User: The target is a DinB-like domain-containing protein from Bacteroidota.

Target sequence: MYLKEPIVNLFAQLSELLKALTDDQFIKQIPIMSSATIGQHMRHIIEFYLALDQGYISGEVNYDQRKRDHAIETDRYFAIAKLQQIAASIEKPNHQLLLAANYTIANNDEFTVPSSYYRELVYNLEHTVHHMALIRIAVAEFSSISLPIDFGLAISTLKYRNECAQ

Starting nanobody, numbered sequentially along the chain: QVQLQESGGGLVQPGGSLRLSCAASGSISTFFQMGWYRQAPGKQRELVAAIFDDGKTYYADSVKGRFTISRDNAKNTVYLQMNSLKPEDTAVYYCTALDLSRYQGYWGQGTQVTVSS

The predicted pose of the binder on its target:
């Protein structure tokens, strides 16, 4: 499966960062991010992948109805363990899925479109990159932690940037 | 080449106890994390307990106060003491180890724990 390596590389970068943070830094509200925390961004990343994993079993994924677990945003070691859980189950055959959303609270009508497991993995890869860009801003705001130059970059972008004459 | 080998699963009555063991062979240096996950039929694999290289532990809410994780780094072995077992603890239990430097996770083959009268 071609999508496993780029996703696992981002998880490695996130896990190294989370190990380097303090507990207080993980839950620190960052004004430039509208007072969001690194933990809240991690919870959003993790819960989307977990929702997809459940949707693989049921045949339908709905990120708006995902199970929420606030321990993810308050315990950085638990967040690392959840990333490992996701990585362990990510390599599966492609599978047709329905993507469902509910845009109205008052009408419970569900909007659905056809999708696939690999299509949703691509979405989750880009969603992860988006949150990592915000996490990079947070880390620069309150710490001296040095992020790798490739933090939050897809492998295809790294291959393009690293292309050189031999 | 790292391999994880679990032992200690089985059938037990509600309120009983089991102790799971998992030894890592062929290990590189100390793992960042060792732990136990479980999977009941038709459900996602879920974290039960983890122990980190600095001794910090984590437990799922459903097992807090009943389960205790420990590790012996000299033997690359992790243990799970499971007390006051309930039918909802019935699952296949998987041992894990994580080498964080390469984000290389290792998993055991699983051991069945069944809690029923």
């Amino acid at each position: 499966m071609y999508l496993k390596e780029p996703i696992v590389n981002l998880f490695a970068q996130l896990s190294e960062l989370l190990k380097a943070l303090t507990d207080d830094q993980f839950i620190k509200q960052i004004p430039i991010m509208s007072s969001a925390t690194i933990g809240q961004h991690m919870r959003h990343i993790i819960e989307f992948y977990l929702a997809l994993d459940q949707g693989y079993i049921s045949g339908e994924v709905n990120y708006d109805q995902r199970k929420r677990d606030h321990a993810i945003e308050t315990d950085r070691y638990f967040a690392i363990a959840k990333l490992q859980q996701i990585a362990a189950s990510i390599e599966k055959p492609n599978h047709q899925l329905l993507l469902a959303a509910n845009y109205t609270i008052a009408n419970n009508d569900e909007f659905t479109v056809p999708s696939s497991y690999y299509r949703e993995l691509v979405y989750n890869l880009e969603h992860t990159v988006h949150h990592m860009a915000l996490i990079r801003i947070a880390v620069a705001e309150f710490s001296s932690i040095s992020l790798p130059i490739d933090f939050g970059l897809a492998i295809s972008t790294l291959k393009y940037r690293n292309e050189c004459a031999q | 080449q790292v391999q994880l080998q679990e032992s200690g699963g089985g059938l037990v009555q509600p309120g009983g106890s089991l102790r799971l063991s998992c030894a890592a062979s062929g290990s590189i240096s100390t793992f960042f994390q060792m732990g136990w996950y479980r999977q009941a039929p038709g459900k996602q694999r879920e974290l039960v307990a983890a122990i980190f290289d600095d001794g910090k532990t984590y437990y799922a809410d459903s097992v807090k106060g009943r389960f205790t994780i420990s590790r012996d780094n000299a033997k690359n072995t992790v243990y799970l003491q499971m007390n006051s077992l309930k039918p909802e603890d019935t699952a296949v239990y998987y041992c894990t180890a994580l080498d964080l430097s390469r984000y290389q996770g290792y998993w055991g083959q699983g051991t069945q724990v069944t809690v029923s009268s």

Reply: All structures and outcomes discussed here are computed predictions, not measurements.

User: The binder's Phe32, in CDR1, rests against the target's Lys19 and Ile80. What does F32R do?

Reply: The variant ranks worse, so the starting design remains the reference. No reliable binding arrangement emerges. One possible reason is that arginine brings a positive charge close to the target's positive Lys19.

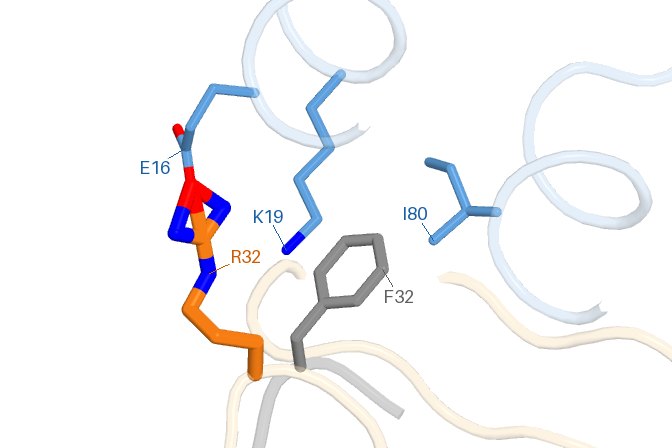
F32R near target Glu16, Lys19 and Ile80, with the old side chain gray, the new one orange and the target's residues blue. Dashes in these pictures mark polar contacts in a single prediction; only those that persist from model to model count as bonds in the text.

User: What about D54V with L100K? Asp54 in CDR2 hydrogen-bonds to target Tyr77, and Leu100 in CDR3 lies against target Ser15, Glu16 and Lys19.

Reply: This pair ranks worse and is dropped, and the binder's placement is uncertain. Valine cannot make the side-chain hydrogen bond, and lysine may be repelled by target Lys19, but the two effects cannot be separated.

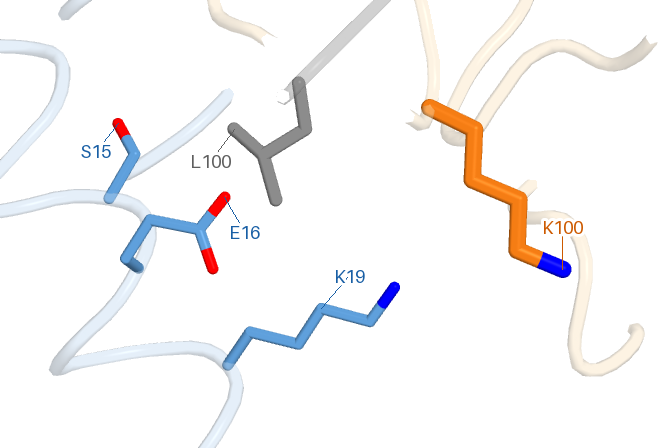
L100K laid onto the earlier design's pose, beside target Ser15, Glu16 and Lys19.

User: And L100M with G105I? Binder Leu100 has those same contacts, while Gly105 in CDR3 only grazes target Gln84.

Reply: It ranks worse than the reference, with no dependable pose to inspect. Replacing glycine with a bulky, branched residue could crowd the interface or restrict the loop, though this variant alone cannot assign the blame.

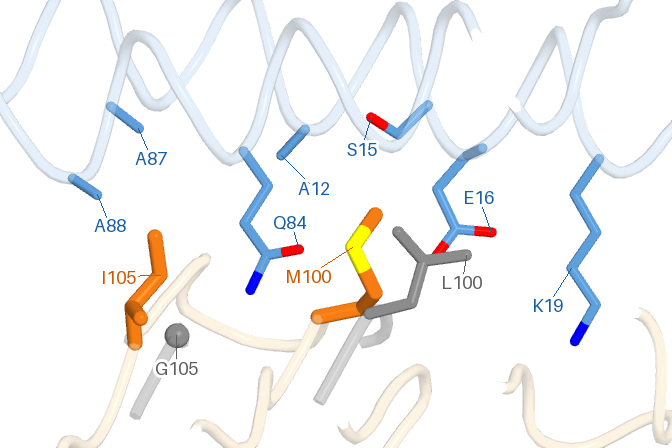
L100M and G105I with target residues including Ser15, Glu16, Lys19 and Gln84.

User: Suppose that glycine, at the fringe of target Gln84, changes alone through G105S.

Reply: The ranking is essentially unchanged, and the reference keeps glycine. Serine also just brushes target Gln84, which suggests that a small side chain fits here without adding anything useful.

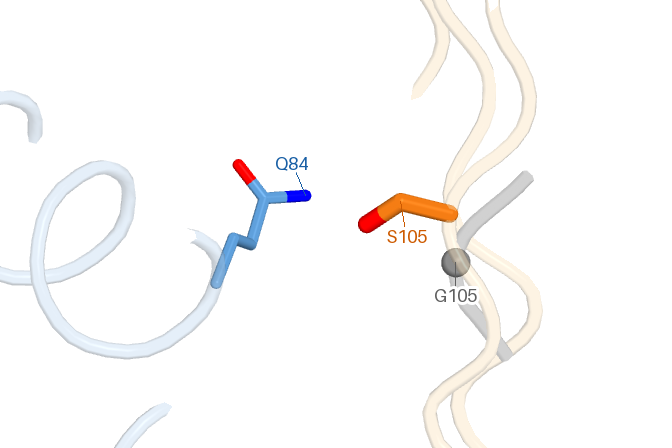
G105S beside target Gln84.

User: How do K56Q and L100Y fare together? Lys56 in CDR2 leans on target Tyr77, and binder Leu100 covers target Ser15, Glu16 and Lys19.

Reply: They rank worse, and neither is kept. The modelled complex is too uncertain to show new contacts. Tyrosine may be too bulky for the leucine's site, although the glutamine could also contribute.

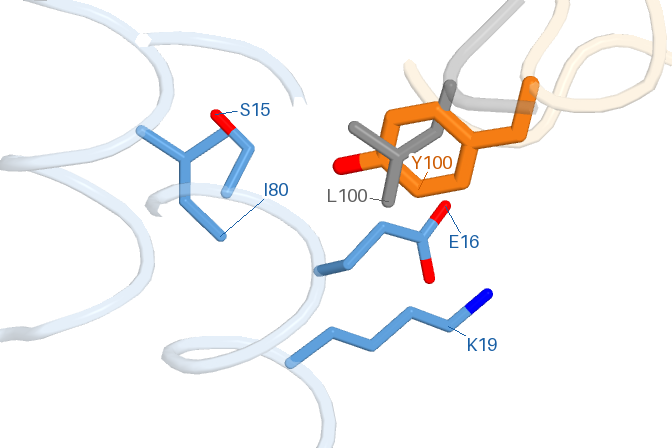
L100Y laid onto the earlier design's pose, near target Ser15, Glu16, Lys19 and Ile80.

User: Leu98 in CDR3 sits against target Gln84. What happens with L98I?

Reply: The variant ranks worse, so leucine stays. There is no trustworthy pose. Isoleucine is the same size as leucine but branches closer to the backbone, which may disturb the shape of CDR3 near its base.

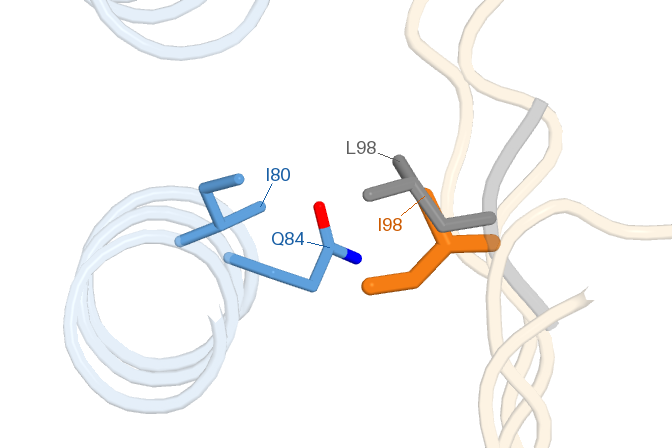
L98I with target Ile80 and Gln84.

User: Nearby, binder Thr96 hardly reaches target Gln84. What does T96S change?

Reply: It ranks about level with the reference and is not adopted. Serine makes the same marginal contact, so threonine's extra methyl group appears to matter little.

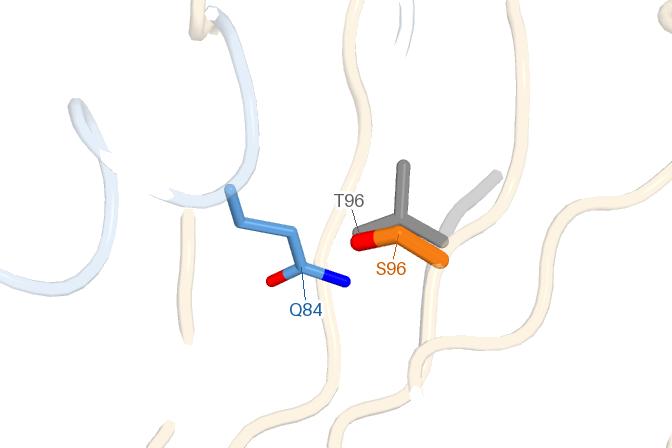
T96S next to target Gln84.

User: Tyr58 in CDR2 contacts target Phe78. How does Y58L compare?

Reply: It ranks better and becomes the reference. Leu58 meets both Tyr77 and Phe78 of the target, although the salt bridge from binder Asp53 to target Lys19 is lost. The compact hydrophobic side chain probably fits against these neighboring rings more easily than a rigid tyrosine does.

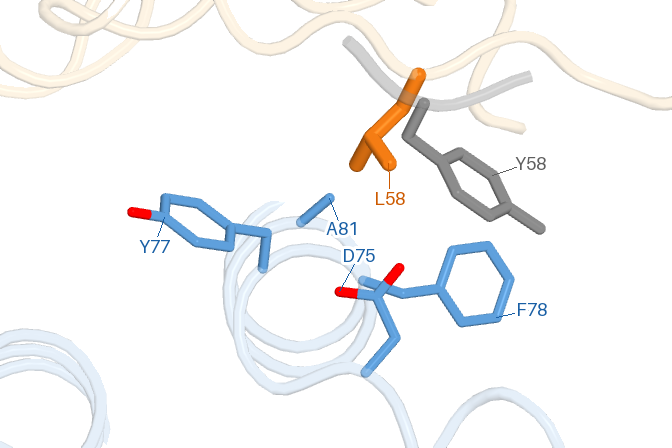
Y58L among target Asp75, Tyr77, Phe78 and Ala81.

User: With Leu58 in place, what about L98T, which replaces the binder leucine lying against target Gln84?

Reply: That ranks far worse and is discarded. The binder has no reliable placement. Threonine branches next to the backbone, as isoleucine does, and is also smaller and more polar. Both results suggest that this position depends on leucine's shape, and perhaps on its hydrophobic bulk.

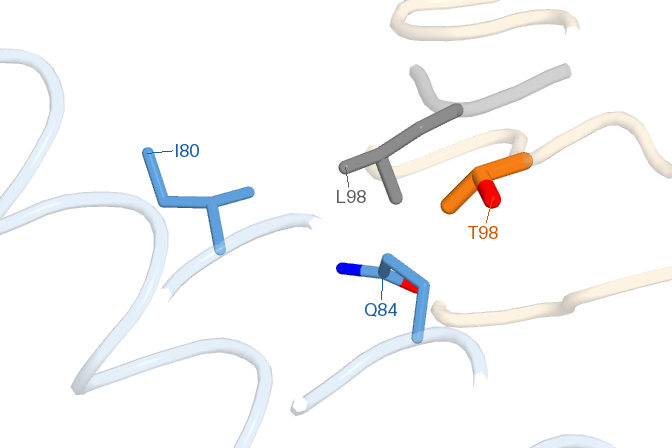
L98T with target Ile80 and Gln84.

User: In the current reference, Tyr103 in CDR3 rests on target Ala12. What does Y103R do?

Reply: This variant ranks far better and is the new reference. Arg103 keeps the contact with target Ala12, hydrogen-bonds to Asn9, and lies against Glu16, forming a salt bridge with it. Binder Leu47 also gains contact with target Ala81. Arginine likely suits this helix because its long stem covers the alanine while its charged tip reaches polar partners.

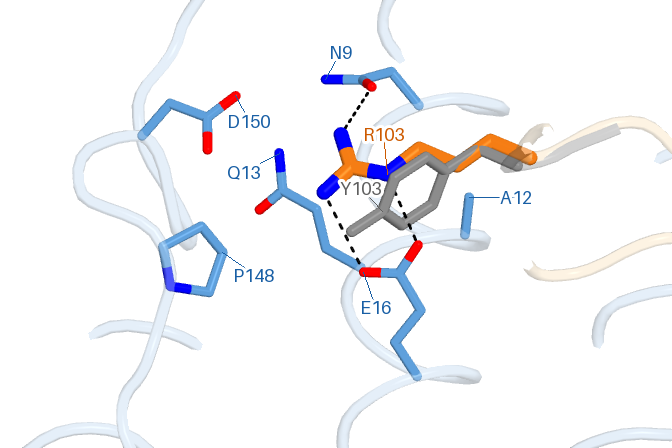
Y103R with target residues including Asn9, Ala12, Glu16 and Asp150.

User: What about Q33M plus K56R? Gln33 in CDR1 now only skims target Ile80, Ala81 and Gln84, and binder Lys56 lies on target Tyr77.

Reply: Together they rank better, and both enter the reference. Met33 settles against target Ala81 and Gln84. Arg56 keeps the contact with target Tyr77 and adds a salt bridge to Asp23, though it approaches the target's positive Arg76. The backbone of binder Ala97 gains a hydrogen bond to target Gln84, while binder Leu98 loses its contact there. Closer packing, the new charge pair or both could explain the gain.

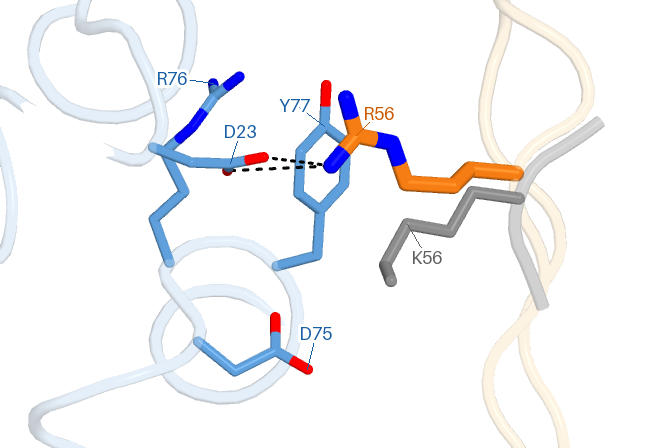
K56R near target Asp23, Asp75, Arg76 and Tyr77.

User: Binder Phe32 now touches target Lys19, Tyr77 and Ile80. How does F32N rank?

Reply: About the same, so phenylalanine stays. Asn32 scarcely reaches target Lys19. Elsewhere, binder Phe52, Asp54 and Leu100 gain packing against target Ile80, Tyr77 and Ala12 respectively, while Leu100 loses it against target Lys19 and binder Arg103 against target Glu16. These adjustments may offset the missing ring.

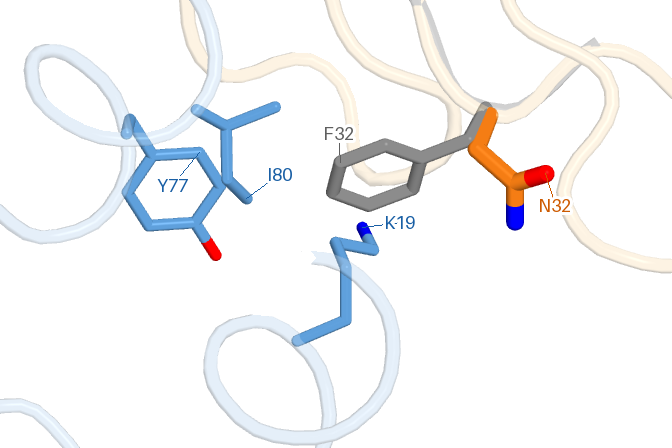
F32N beside target Lys19, Tyr77 and Ile80.

User: And D54N, where the binder's aspartate hydrogen-bonds to target Tyr77?

Reply: The ranking hardly moves, and the reference stands. Asparagine preserves the hydrogen bond, suggesting that the negative charge is dispensable. Binder Gln44 also picks up a contact with target Gln54, without evident benefit.

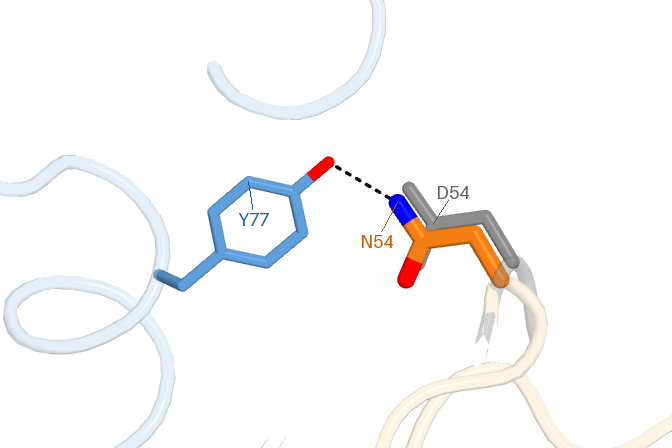
D54N next to target Tyr77.

User: Consider R56F with L100Y. Binder Arg56 pairs with target Asp23 and touches Tyr77 near Arg76, while binder Leu100 meets target Ser15, Glu16 and Lys19.

Reply: The combination ranks far worse and is rejected. The binder shifts, placing Phe56 against target His130 and Tyr100 against target Leu153 and Leu158. Binder Met33 leaves target Ala81, and the hydrogen bonds from binder Gln44 to target Asp53 and from binder Ala97 to target Gln84 disappear. The lost salt bridge or the added bulk may disfavor the original pose. Both variants containing Tyr100 rank worse, but neither isolates it.

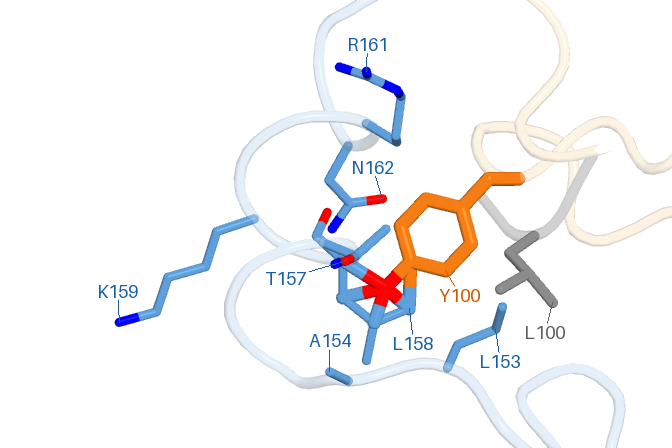
L100Y with the old binder laid onto the new pose, near target residues including Leu153 and Leu158.

User: Binder Gly105 and Tyr106 each make only glancing contact with target Gln84. What comes of G105S with Y106S?

Reply: The result is roughly a tie, and neither is carried forward. Ser105 still grazes target Gln84, and Ser106 has no consistent partner. Binder Gln44 gains contact with target Gln54, while binder Ala97 loses its hydrogen bond. Both mutated positions seem peripheral to the interface.

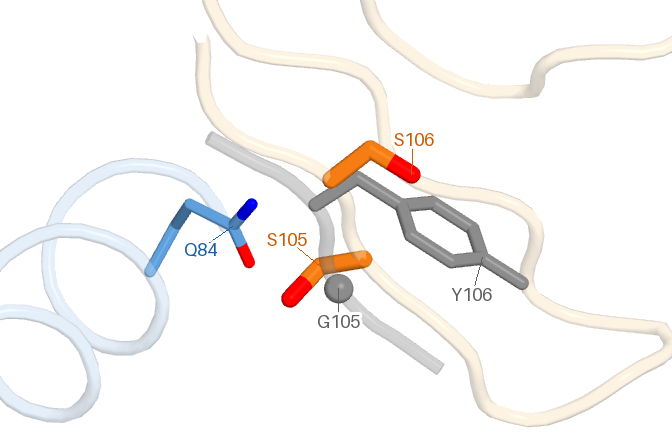
G105S and Y106S near target Gln84.

User: What does L100M do alone, given the leucine's contacts with target Ser15, Glu16 and Lys19?

Reply: It ranks on a par with the reference, which keeps leucine. Methionine covers the same residues, and binder Gln44 again meets target Gln54. A flexible hydrophobic chain of similar size appears sufficient. This casts suspicion on G105I in the earlier pairing, although the reference has changed since then.

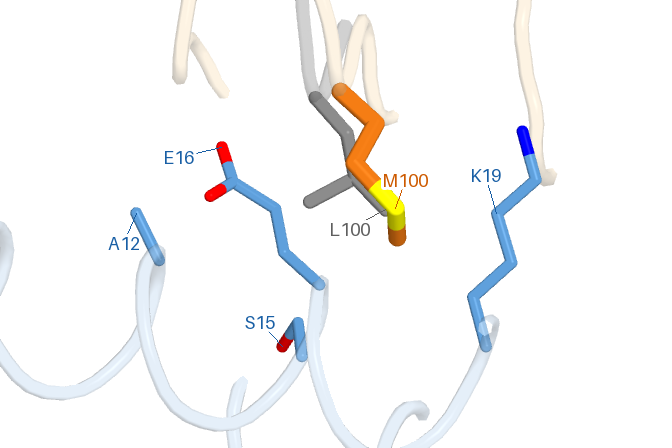
L100M with target Ala12, Ser15, Glu16 and Lys19.

User: How about R56D with T96N? Binder Arg56 bridges to target Asp23 and lies on Tyr77 near Arg76, and binder Thr96 now hydrogen-bonds to target Gln84.

Reply: There is no clear change in rank, so the reference holds. Asp56 touches target Tyr77 without the salt bridge, and Asn96 both hydrogen-bonds to and rests against target Gln84. Binder Gln44, Asp54 and Leu98 gain packing, while binder Ala97 loses its hydrogen bond. Either the salt bridge matters little, or its loss is balanced by these contacts and by relief of repulsion from target Arg76.

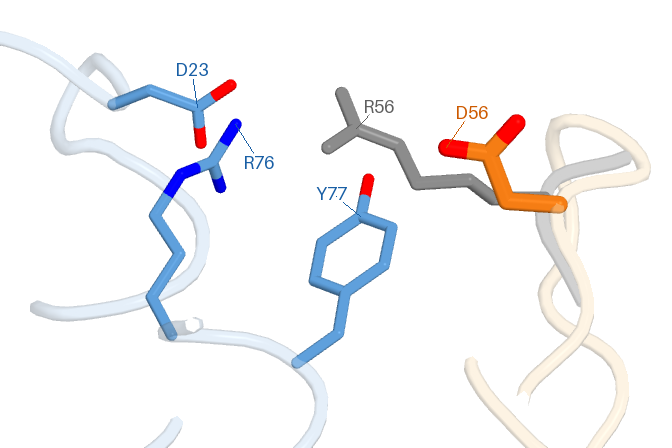
R56D beside target Asp23, Arg76 and Tyr77.

User: Binder Leu58 contacts target Tyr77 and Phe78. What does the reverse mutation, L58Y, do in this setting?

Reply: It ranks worse, so leucine is retained. Tyrosine reaches only Phe78 of that pair. Binder Leu47 also loses contact with target Ala81, and binder Leu100 with target Glu16. This supports the inference that leucine fits the aromatic patch better.

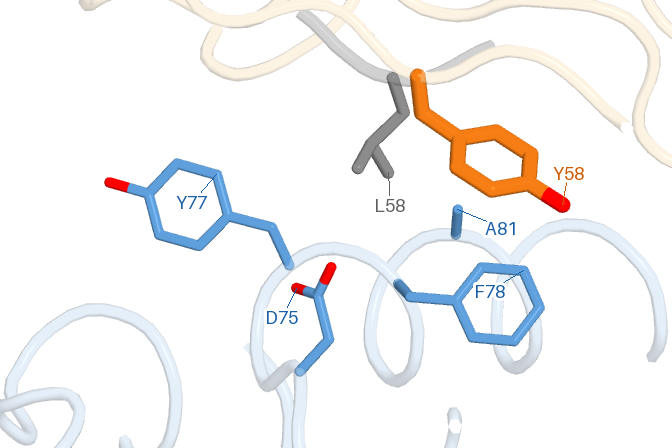
L58Y among target Asp75, Tyr77, Phe78 and Ala81.

User: Which design ranks best overall?

Reply: The one carrying Q33M, K56R, Y58L and Y103R. It ranks far better than the start, and its interface is predicted with confidence.

Final sequence: QVQLQESGGGLVQPGGSLRLSCAASGSISTFFMMGWYRQAPGKQRELVAAIFDDGRTLYADSVKGRFTISRDNAKNTVYLQMNSLKPEDTAVYYCTALDLSRRQGYWGQGTQVTVSS

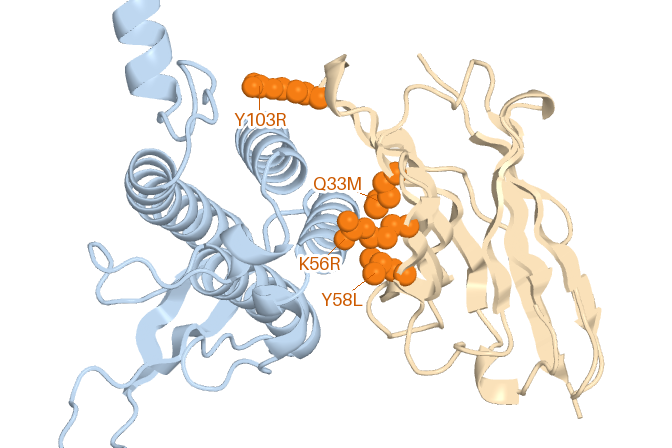
The whole final complex, with the target pale blue, the binder pale orange and side chains that differ from the start as orange spheres.

User: What does this target want from a binder?

Reply: The predictions most clearly favor arginine at binder position 103, reaching target Asn9, Ala12, Glu16 and, in the final model, Asp150, and leucine at 58, against target Tyr77 and Phe78. Binder Met33 and Arg56 are favored as a pair, though the salt bridge from 56 is not shown to be essential.

They also favor keeping leucine at 98, and leucine or methionine at 100. In the model, the binder's framework residues Tyr37, Gln44, Arg45, Leu47 and Trp107, along with Phe52 and Asp53 in CDR2, supply further contacts, but no variant tests them. Asparagine is tolerated at binder positions 32 and 54, and serine at 96, 105 and 106.

The predictions argue against arginine at 32, tyrosine at 58, and isoleucine or threonine at 98. Lysine or tyrosine at 100, valine at 54, glutamine or phenylalanine at 56, and isoleucine at 105 deserve caution, though the evidence against them comes only from paired mutations.